Side-chain replacements in a minibinder against a flatworm glucuronosyltransferase

The surface covered by the binder consists of a β-strand with an available edge, helices on either side of it, and an acidic loop at its end. It belongs to a galactosylgalactosylxylosylprotein 3-beta-glucuronosyltransferase from Platyhelminthes. All structures here are models, and all effects on binding are estimates that no experiment has tested.

The target sequence is: MRNNEPYWWRPKGIAQRNLGLQWIRRTLVYGRDRGVLYIADDDNTYDIQLFEEIRSTKRVSTWPVAFAGELPWEGCVTSQKNRTSITRMWTAYKPDRPFPIDMAGFAVNTDLILKHIHANFDYNRPRGMQESQFLMDLGLRHWSEMEPKANGCQQILVWHTRTADPLLATWRRLESQGVLVPPMEDTV

The 66-residue starting binder is: MSFILFIGPDYVVLVVGDNAVKVPVGTDPKEFAKAVEKALEESGEDDDADDVFEKVAKALEALKKQ

Folding the sequences together gives this model.
């Protein structure tokens, strides 16, 4: 279900993200100050490995997020043949999004934010398009340009839930509805 | 509530509202948590985001050992 839409449109989250972008642009110098931006949320649960993994982001990195996209997880898929290249994206929520990922499912090298000073978040965007429009404004044209993390998109390092227990009723409800959960690696 | 995290080679910054908490990589998780709690108090955010901050603090400590 779509489910948290009224709460999702509250302006605090958008304003907080934009203040963080403003801090980066006012404080860091392109080409000199190396670093990565990540948007954390108190509605998520994190494995600390995530914060080490994202440090090597060259442009934009991504990884699967549990309990997102109306599925047990959504995000990138790689194949056994090449763990450094995304072969497809997996989601049930608006699968035609240019970047079908959760806000918790990507990180950005801050030089890209400095280079694209107009990339921002705006609550007036079509529903589901916050991530996609932001990444397109940063100069990405296709989700395959993103850098897979979490062992080639094979691990879950972020759960879109406040509890650490991944056995939430949402997951069991999807199973009871016959939703097939693919393996986290592409077997074809 | 969304929090912006900048992870640099030598320091990490958490941006909450108008406040920015900057700590060196390797900062004691307890010291980081206290700085974040102060920043949340000053920004007026009503929050129990301790899980996120504790995990960020542990990641900062792990980065120190590289």
């Amino acid at each position: 279900m779509r489910n948290n839409e009224p709460y999702w449109w509250r302006p605090k989250g958008i304003a907080q993200r934009n203040l963080g972008l403003q801090w980066i642009r006012r404080t860091l110098v392109y080409g000199r100050d190396r670093g990565v931006l990540y948007i954390a949320d108190d509605d998520n649960t994190y494995d600390i490995q995530l914060f080490e993994e994202i440090r090597s982001t060259k442009r934009v990195s991504t990884w699967p997020v549990a309990f997102a996209g109306e599925l047990p997880w959504e995000g990138c898929v790689t194949s056994q043949k090449n763990r450094t290249s995304i072969t497809r994206m997996w989601t049930a929520y608006k699968p035609d999004r240019p970047f079908p990922i959760d806000m918790a499912g990507f990180a950005v090298n801050t030089d890209l934010i400095l280079k694209h000073i107009h990339a921002n978040f705006d609550y007036n965007r079509p529903r589901g398009m916050q991530e996609s429009q932001f990444l397109m404004d940063l100069g990405l044209r296709h989700w395959s340009e993103m850098e897979p993390k979490a062992n080639g998109c094979q691990q879950i390092l972020v759960w879109h839930t406040r509890t650490a227990d991944p056995l939430l009723a949402t997951w069991r409800r999807l199973e009871s509805q016959g939703v097939l959960v693919p393996p986290m690696e592409d077997t074809v | 509530m969304s929090f912006i995290l900048f992870i640099g080679p030598d320091y990490v910054v958490l941006v909450v509202g108008d406040n920015a908490v900057k700590v060196p990589v390797g900062t004691d998780p307890k010291e980081f948590a206290k700085a974040v709690e102060k920043a949340l108090e000053e920004s007026g955010e009503d929050d129990d985001a301790d899980d996120v901050f504790e995990k960020v603090a542990k990641a900062l400590e792990a980065l120190k050992k590289q």

The binder's first strand runs antiparallel to the target's, with its Phe3, Leu5 and Ile7 hydrogen bonded through the backbone to the target's Ala40, Tyr38 and Val36. On one side, the binder's sheet meets the target helix bearing Gly20 and Trp23. On the other, the binder's second helix lies against the target's Tyr46, Ile48 and Phe51. Each step makes one or two replacements in the incumbent, the best design so far, and is judged against it.

Introducing D18L and A49I is predicted to leave binding to the target intact. The binder's loop residue Asp18 only grazes the target's Leu19, whereas leucine packs against Leu19 and Gln22. In the binder's second helix, Ala49 has little contact, and isoleucine reaches the target's Trp8. However, the pose shifts, and the binder's Val15 loses the target's Gly20. The new contacts may simply offset those given up, and the starting design remains the incumbent.

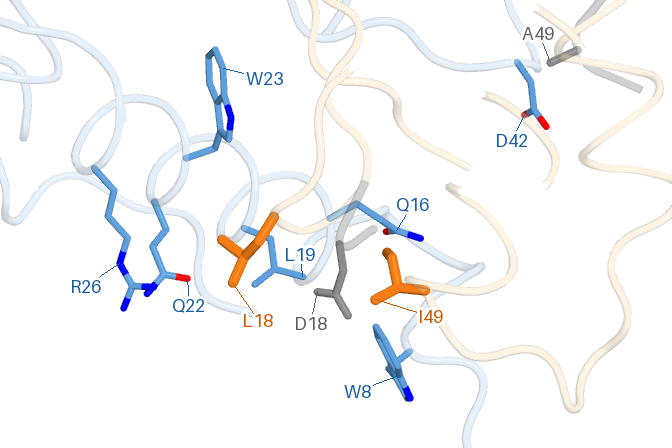
D18L and A49I among target residues including Trp8, Leu19 and Gln22, with old side chains in gray, new ones in orange and the target in blue. Only one of the repeated predictions is pictured each time, with dashes for its possible hydrogen bonds; the text follows the consensus of the predictions, so the two can differ.

It seems from the models that the L5Y, L63W variant binds much less strongly than the incumbent. The binder's Leu5 sits in the middle of the paired strand, against the target's Tyr38 and Phe51, while its Leu63 rests on the target's Glu52 and Arg55. The variant cannot be placed reliably, so there are no new contacts to inspect. Tyrosine may be too bulky or polar for such a central site, but this step cannot separate the two replacements. Both are dropped.

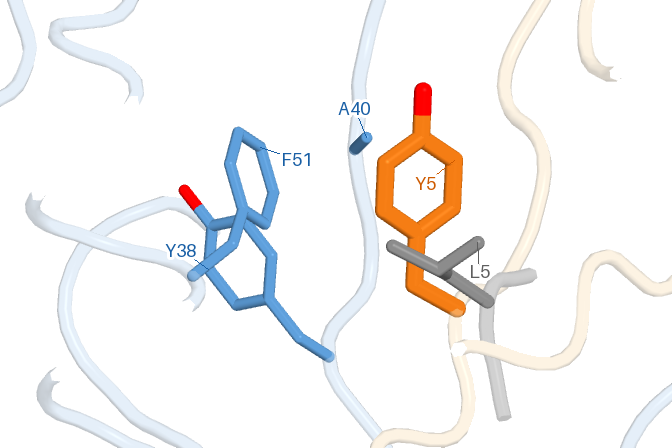
L5Y with the target's Tyr38, Ala40 and Phe51.

Against the incumbent, the A59L variant ties on predicted affinity. Ala59, in the binder's second helix, already touches the target's Phe51, and leucine packs on the same ring without finding another partner. The site apparently has room for a larger side chain but offers no reward for it, so alanine stays.

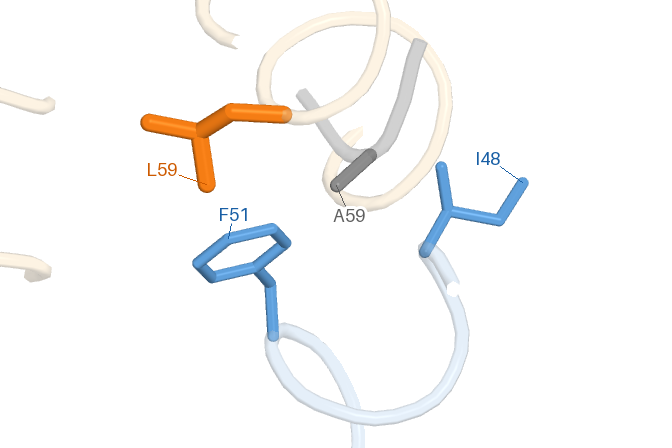
A59L with the target's Ile48 and Phe51.

Introducing Y11L and D18A is expected to lower binding. Tyr11, on the binder's second strand, brushes the target's Leu28, and leucine there makes no lasting contact. Alanine at binder position 18 stays as marginal to the target's Leu19 as aspartate was. These small local changes hardly explain the result, but the pose also moves: despite some gains elsewhere, the binder's Ile4 and Val15 lose the target's Arg17 and Gly20, respectively. Neither replacement is kept.

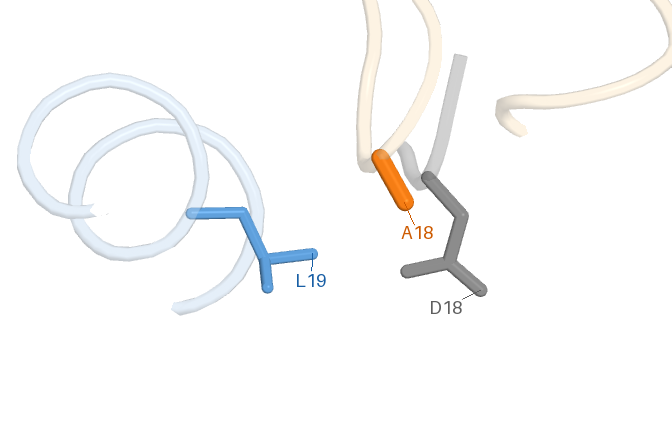
D18A with the target's Leu19.

The M1G, S2K variant appears in the models to bind about as strongly as the incumbent. Glycine preserves the backbone hydrogen bonds from binder position 1 to the target's Asp42, but gives up methionine's packing on the target's Gln16. At binder position 2, serine's hydrogen bonds to the target's Gln16, Arg17 and Asp41 give way to a lysine salt bridge with Asp41 and packing that extends to Ile39 and Met103. The exchange seems even, and the incumbent stands.

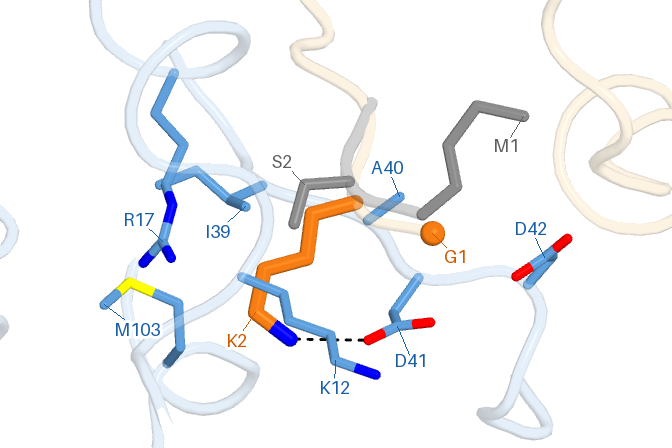
M1G and S2K among target residues including Arg17, Ile39, Asp41, Asp42 and Met103.

Compared with the incumbent, the F6W variant draws level on computed affinity. The binder's Phe6 projects from the paired strand toward the target's Trp23, Leu28, Arg34, Gly35 and Thr110. Tryptophan retains most of these neighbors, trades Arg34 for Asp33 and adds a hydrogen bond to Thr110. Either aromatic ring evidently fits. A new hydrogen bond need not be a net gain, since both partners must first give up water. Phenylalanine is retained.

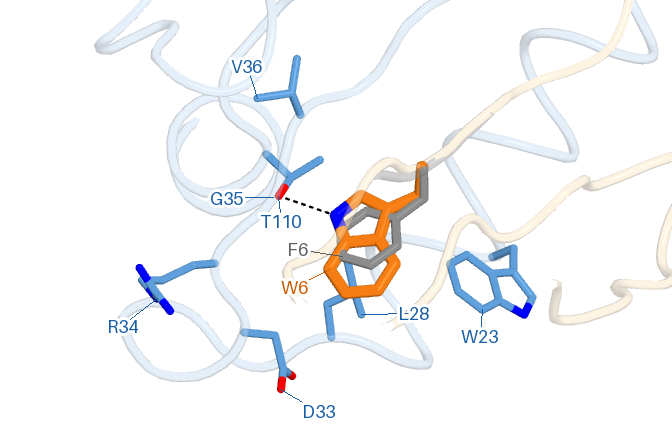
F6W among target residues including Trp23, Leu28, Asp33 and Thr110.

Introducing S2Q and A20G is predicted to raise binding. Glutamine at binder position 2 keeps serine's hydrogen bonds to the target's Gln16, Arg17 and Asp41, and its longer side chain also packs against the last two. Glycine at position 20, on the binder's third strand, largely surrenders alanine's contact with the target's Trp23. Nearby packing rearranges, with the binder's Ile4 gaining the target's Leu21 and its Phe6 exchanging the target's Trp23 for Leu37. Glutamine's fuller fit is a plausible cause, although removing a methyl group could also help the sheet settle. The pair is carried forward in a new incumbent.

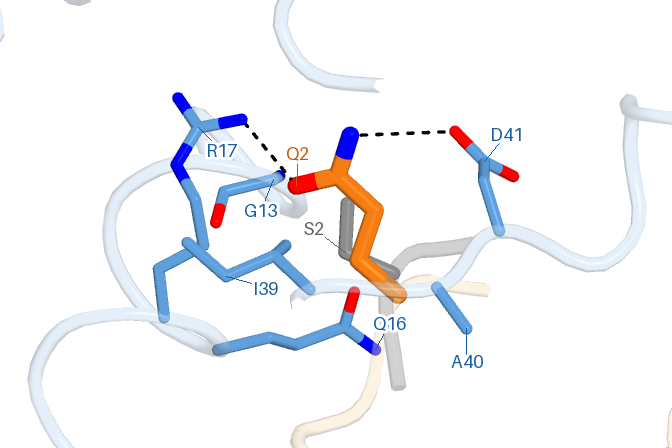
S2Q among target residues including Gln16, Arg17 and Asp41.

The models suggest that the Q2P, G17S variant binds less strongly than this incumbent. Proline at binder position 2 packs on the target's Gly13, Gln16 and Arg17, but has neither a backbone NH nor a polar side chain, and glutamine's hydrogen bonds disappear. The binder's loop residue Gly17 makes a backbone hydrogen bond with the target's Gly20, whereas serine merely skims the target's Leu19. Either loss could account for the decline, and both replacements are discarded.

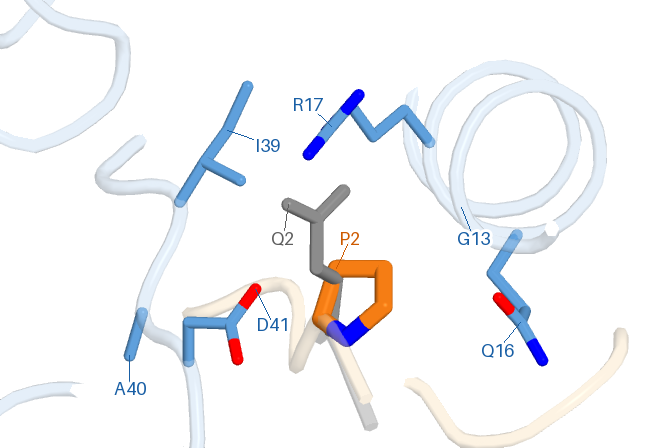
Q2P among target residues including Gly13, Gln16, Arg17 and Asp41.

Against the incumbent, the I7W, V13F variant loses heavily on predicted affinity. The binder's Ile7 closes the strand pairing at the target's Val36 and packs against Phe51, Ile54 and Arg55. The binder's Val13 lies on the target's Trp23. With both enlarged, no dependable complex emerges. These compact, β-branched residues suit strands, and a large ring at either site may hold the binder too far off to pair its backbone. Isoleucine and valine stay.

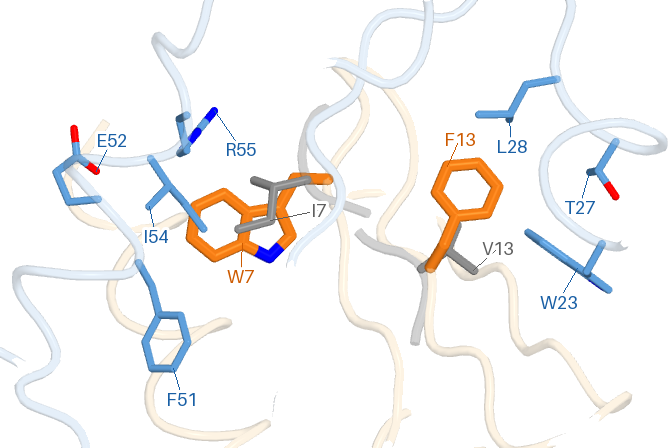
I7W and V13F among target residues including Trp23, Phe51, Ile54 and Arg55.

Introducing M1Q and L5Q is expected to lower binding sharply. The binder's Met1 holds the target's Asp42 through backbone atoms, which glutamine also has, while the binder's Leu5 presses against the target's Phe51. Again the binder's position is left uncertain. Putting a polar amide against that hydrophobic surface is the likelier problem, especially as the earlier variant with Tyr5 also fares badly, but neither step changes position 5 alone. The incumbent is unchanged.

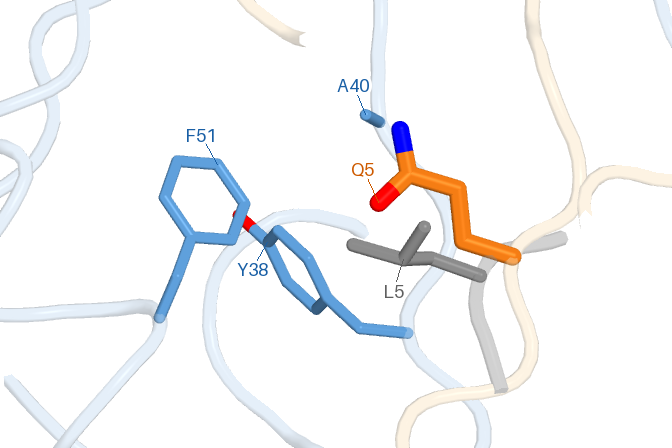
L5Q with the target's Tyr38, Ala40 and Phe51.

It seems that the M1N variant, as modeled, binds less strongly than the incumbent. Asparagine keeps the backbone bonds to the target's Asp42 and adds a hydrogen bond to the target's Gln16, so local contacts do not explain the decline. Farther along the strand, the binder's Ile4 and Phe6 lose the target's Leu21 and Leu37, which hints at a change in seating. Methionine stays, and this result cautions against blaming the preceding step wholly on position 5.

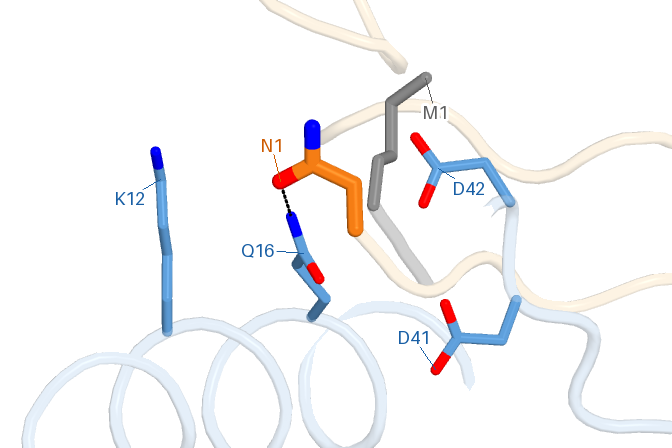
M1N with the target's Lys12, Gln16, Asp41 and Asp42.

Set against the incumbent, the S43T, G44S variant loses on computed affinity. Ser43 and Gly44, where the binder's first helix ends, have only slight contact with the target's Asn3, and their substitutes have no consistent partner. The pose shifts, and the binder's Val15 and Gly17 both lose the target's Gly20. Glycine often permits the backbone turn at a helix end, so the cost may arise from the binder's own shape. The pair is set aside.

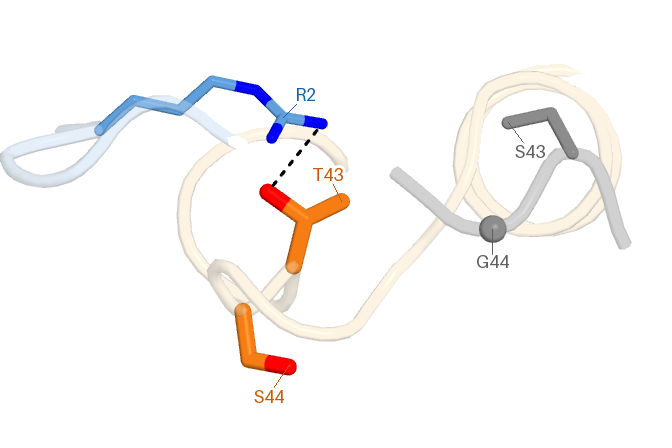
S43T and G44S with the target's Arg2, the old binder superimposed on the new pose.

Introducing L63W alone is predicted to leave binding about where it is. Leucine, near the end of the binder's second helix, touches the target's Arg55, and tryptophan extends to Phe51 and Glu52 as well. Meanwhile, the binder's Ala59 loses the target's Phe51, and its Gly8 and Gln66 lose hydrogen bonds to the target's Arg55. Leucine is kept. The tolerance for tryptophan points to L5Y as the main trouble in the second step, although the incumbent has since changed.

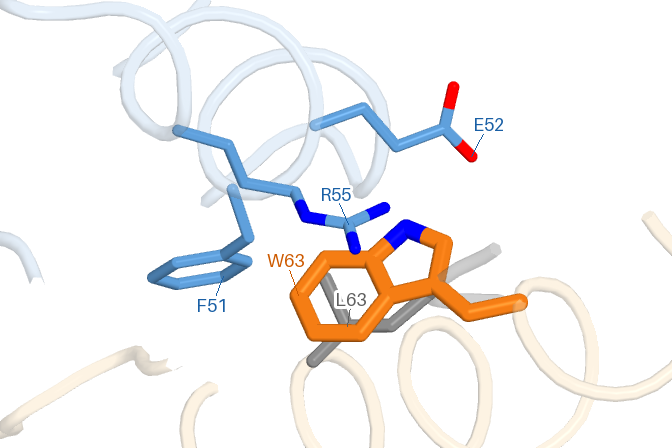
L63W with the target's Phe51, Glu52 and Arg55.

The K58L variant appears in the models to bind far more strongly than the incumbent. Lys58, in the binder's second helix, scarcely reaches the target's Ile48, whereas leucine packs against Tyr46, Ile48 and Phe51 together. A branched hydrocarbon probably covers this hydrophobic patch better than a flexible side chain whose charged tip prefers water. Some contacts along the paired strand also rearrange, but the gain traces to this single replacement, which joins the incumbent.

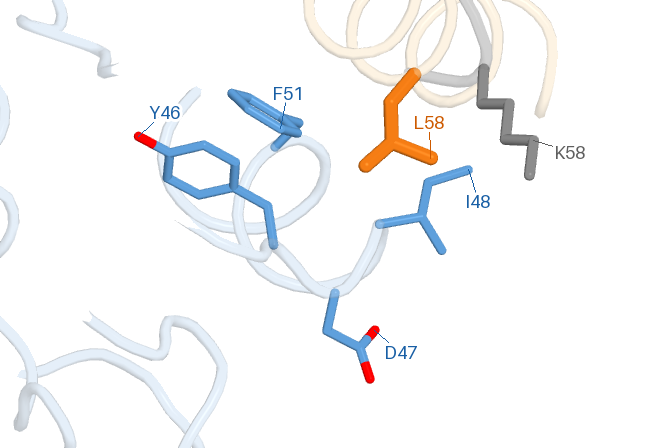
K58L with the target's Tyr46, Asp47, Ile48 and Phe51.

Against that incumbent, the T27S, K65R variant wins on predicted affinity. Neither threonine nor serine at binder loop position 27 makes sustained contact with the target. At binder position 65, arginine keeps lysine's salt bridge to the target's Glu52, while its packing moves from Glu52 to Ile48. The binder's Gly44 also gains a backbone hydrogen bond to the target's Lys12. Arginine may help by covering the rim of the hydrophobic patch, though an indirect effect of serine cannot be excluded. Both are kept.

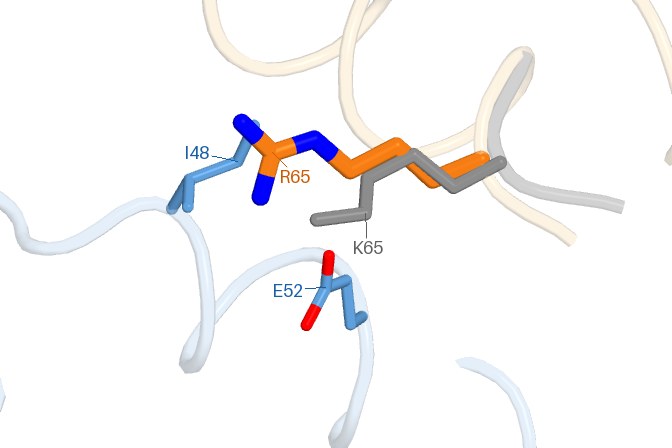
K65R with the target's Ile48 and Glu52.

The best design overall carries S2Q, A20G, T27S, K58L and K65R. Its interface is modeled with confidence, and it is predicted to bind far better than the starting binder.

Its sequence is: MQFILFIGPDYVVLVVGDNGVKVPVGSDPKEFAKAVEKALEESGEDDDADDVFEKVALALEALKRQ

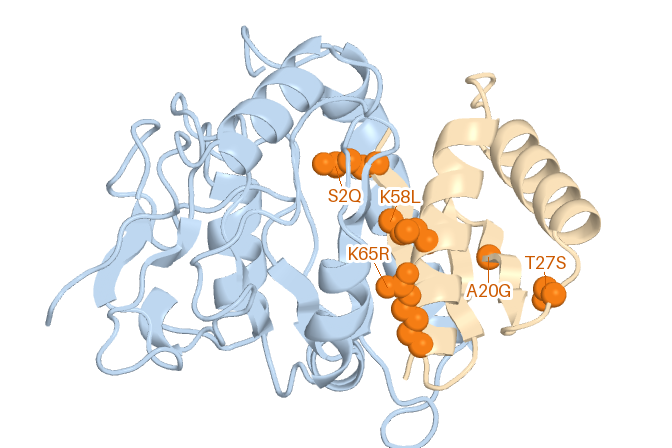
The final complex, with the target in pale blue, the binder in pale orange and side chains that differ from the start as orange spheres.

For this target, the predictions favor a binder strand paired along Val36 to Ala40, with compact hydrophobic side chains at binder positions 5 and 7 facing the target's Phe51 and an aromatic ring at position 6. Valines at binder positions 13 and 15 cover the target's Trp23. The clearest gain comes from leucine at binder position 58, against the target's Tyr46, Ile48 and Phe51. Polar residues suit the margins, with glutamine at binder position 2 beside the target's Arg17 and Asp41, and arginine at 65 beside the target's Glu52, though each arrives with a second replacement.

The predictions disfavor asparagine at binder position 1. With the uncertainty of paired replacements, they also argue against tyrosine or glutamine at 5, large rings at 7 and 13, proline at 2, and the loss of glycine at 17 or 44. Extra bulk at 6, 59 or 63 brings no expected benefit, so added hydrophobic surface seems best placed where the target's own is still poorly covered.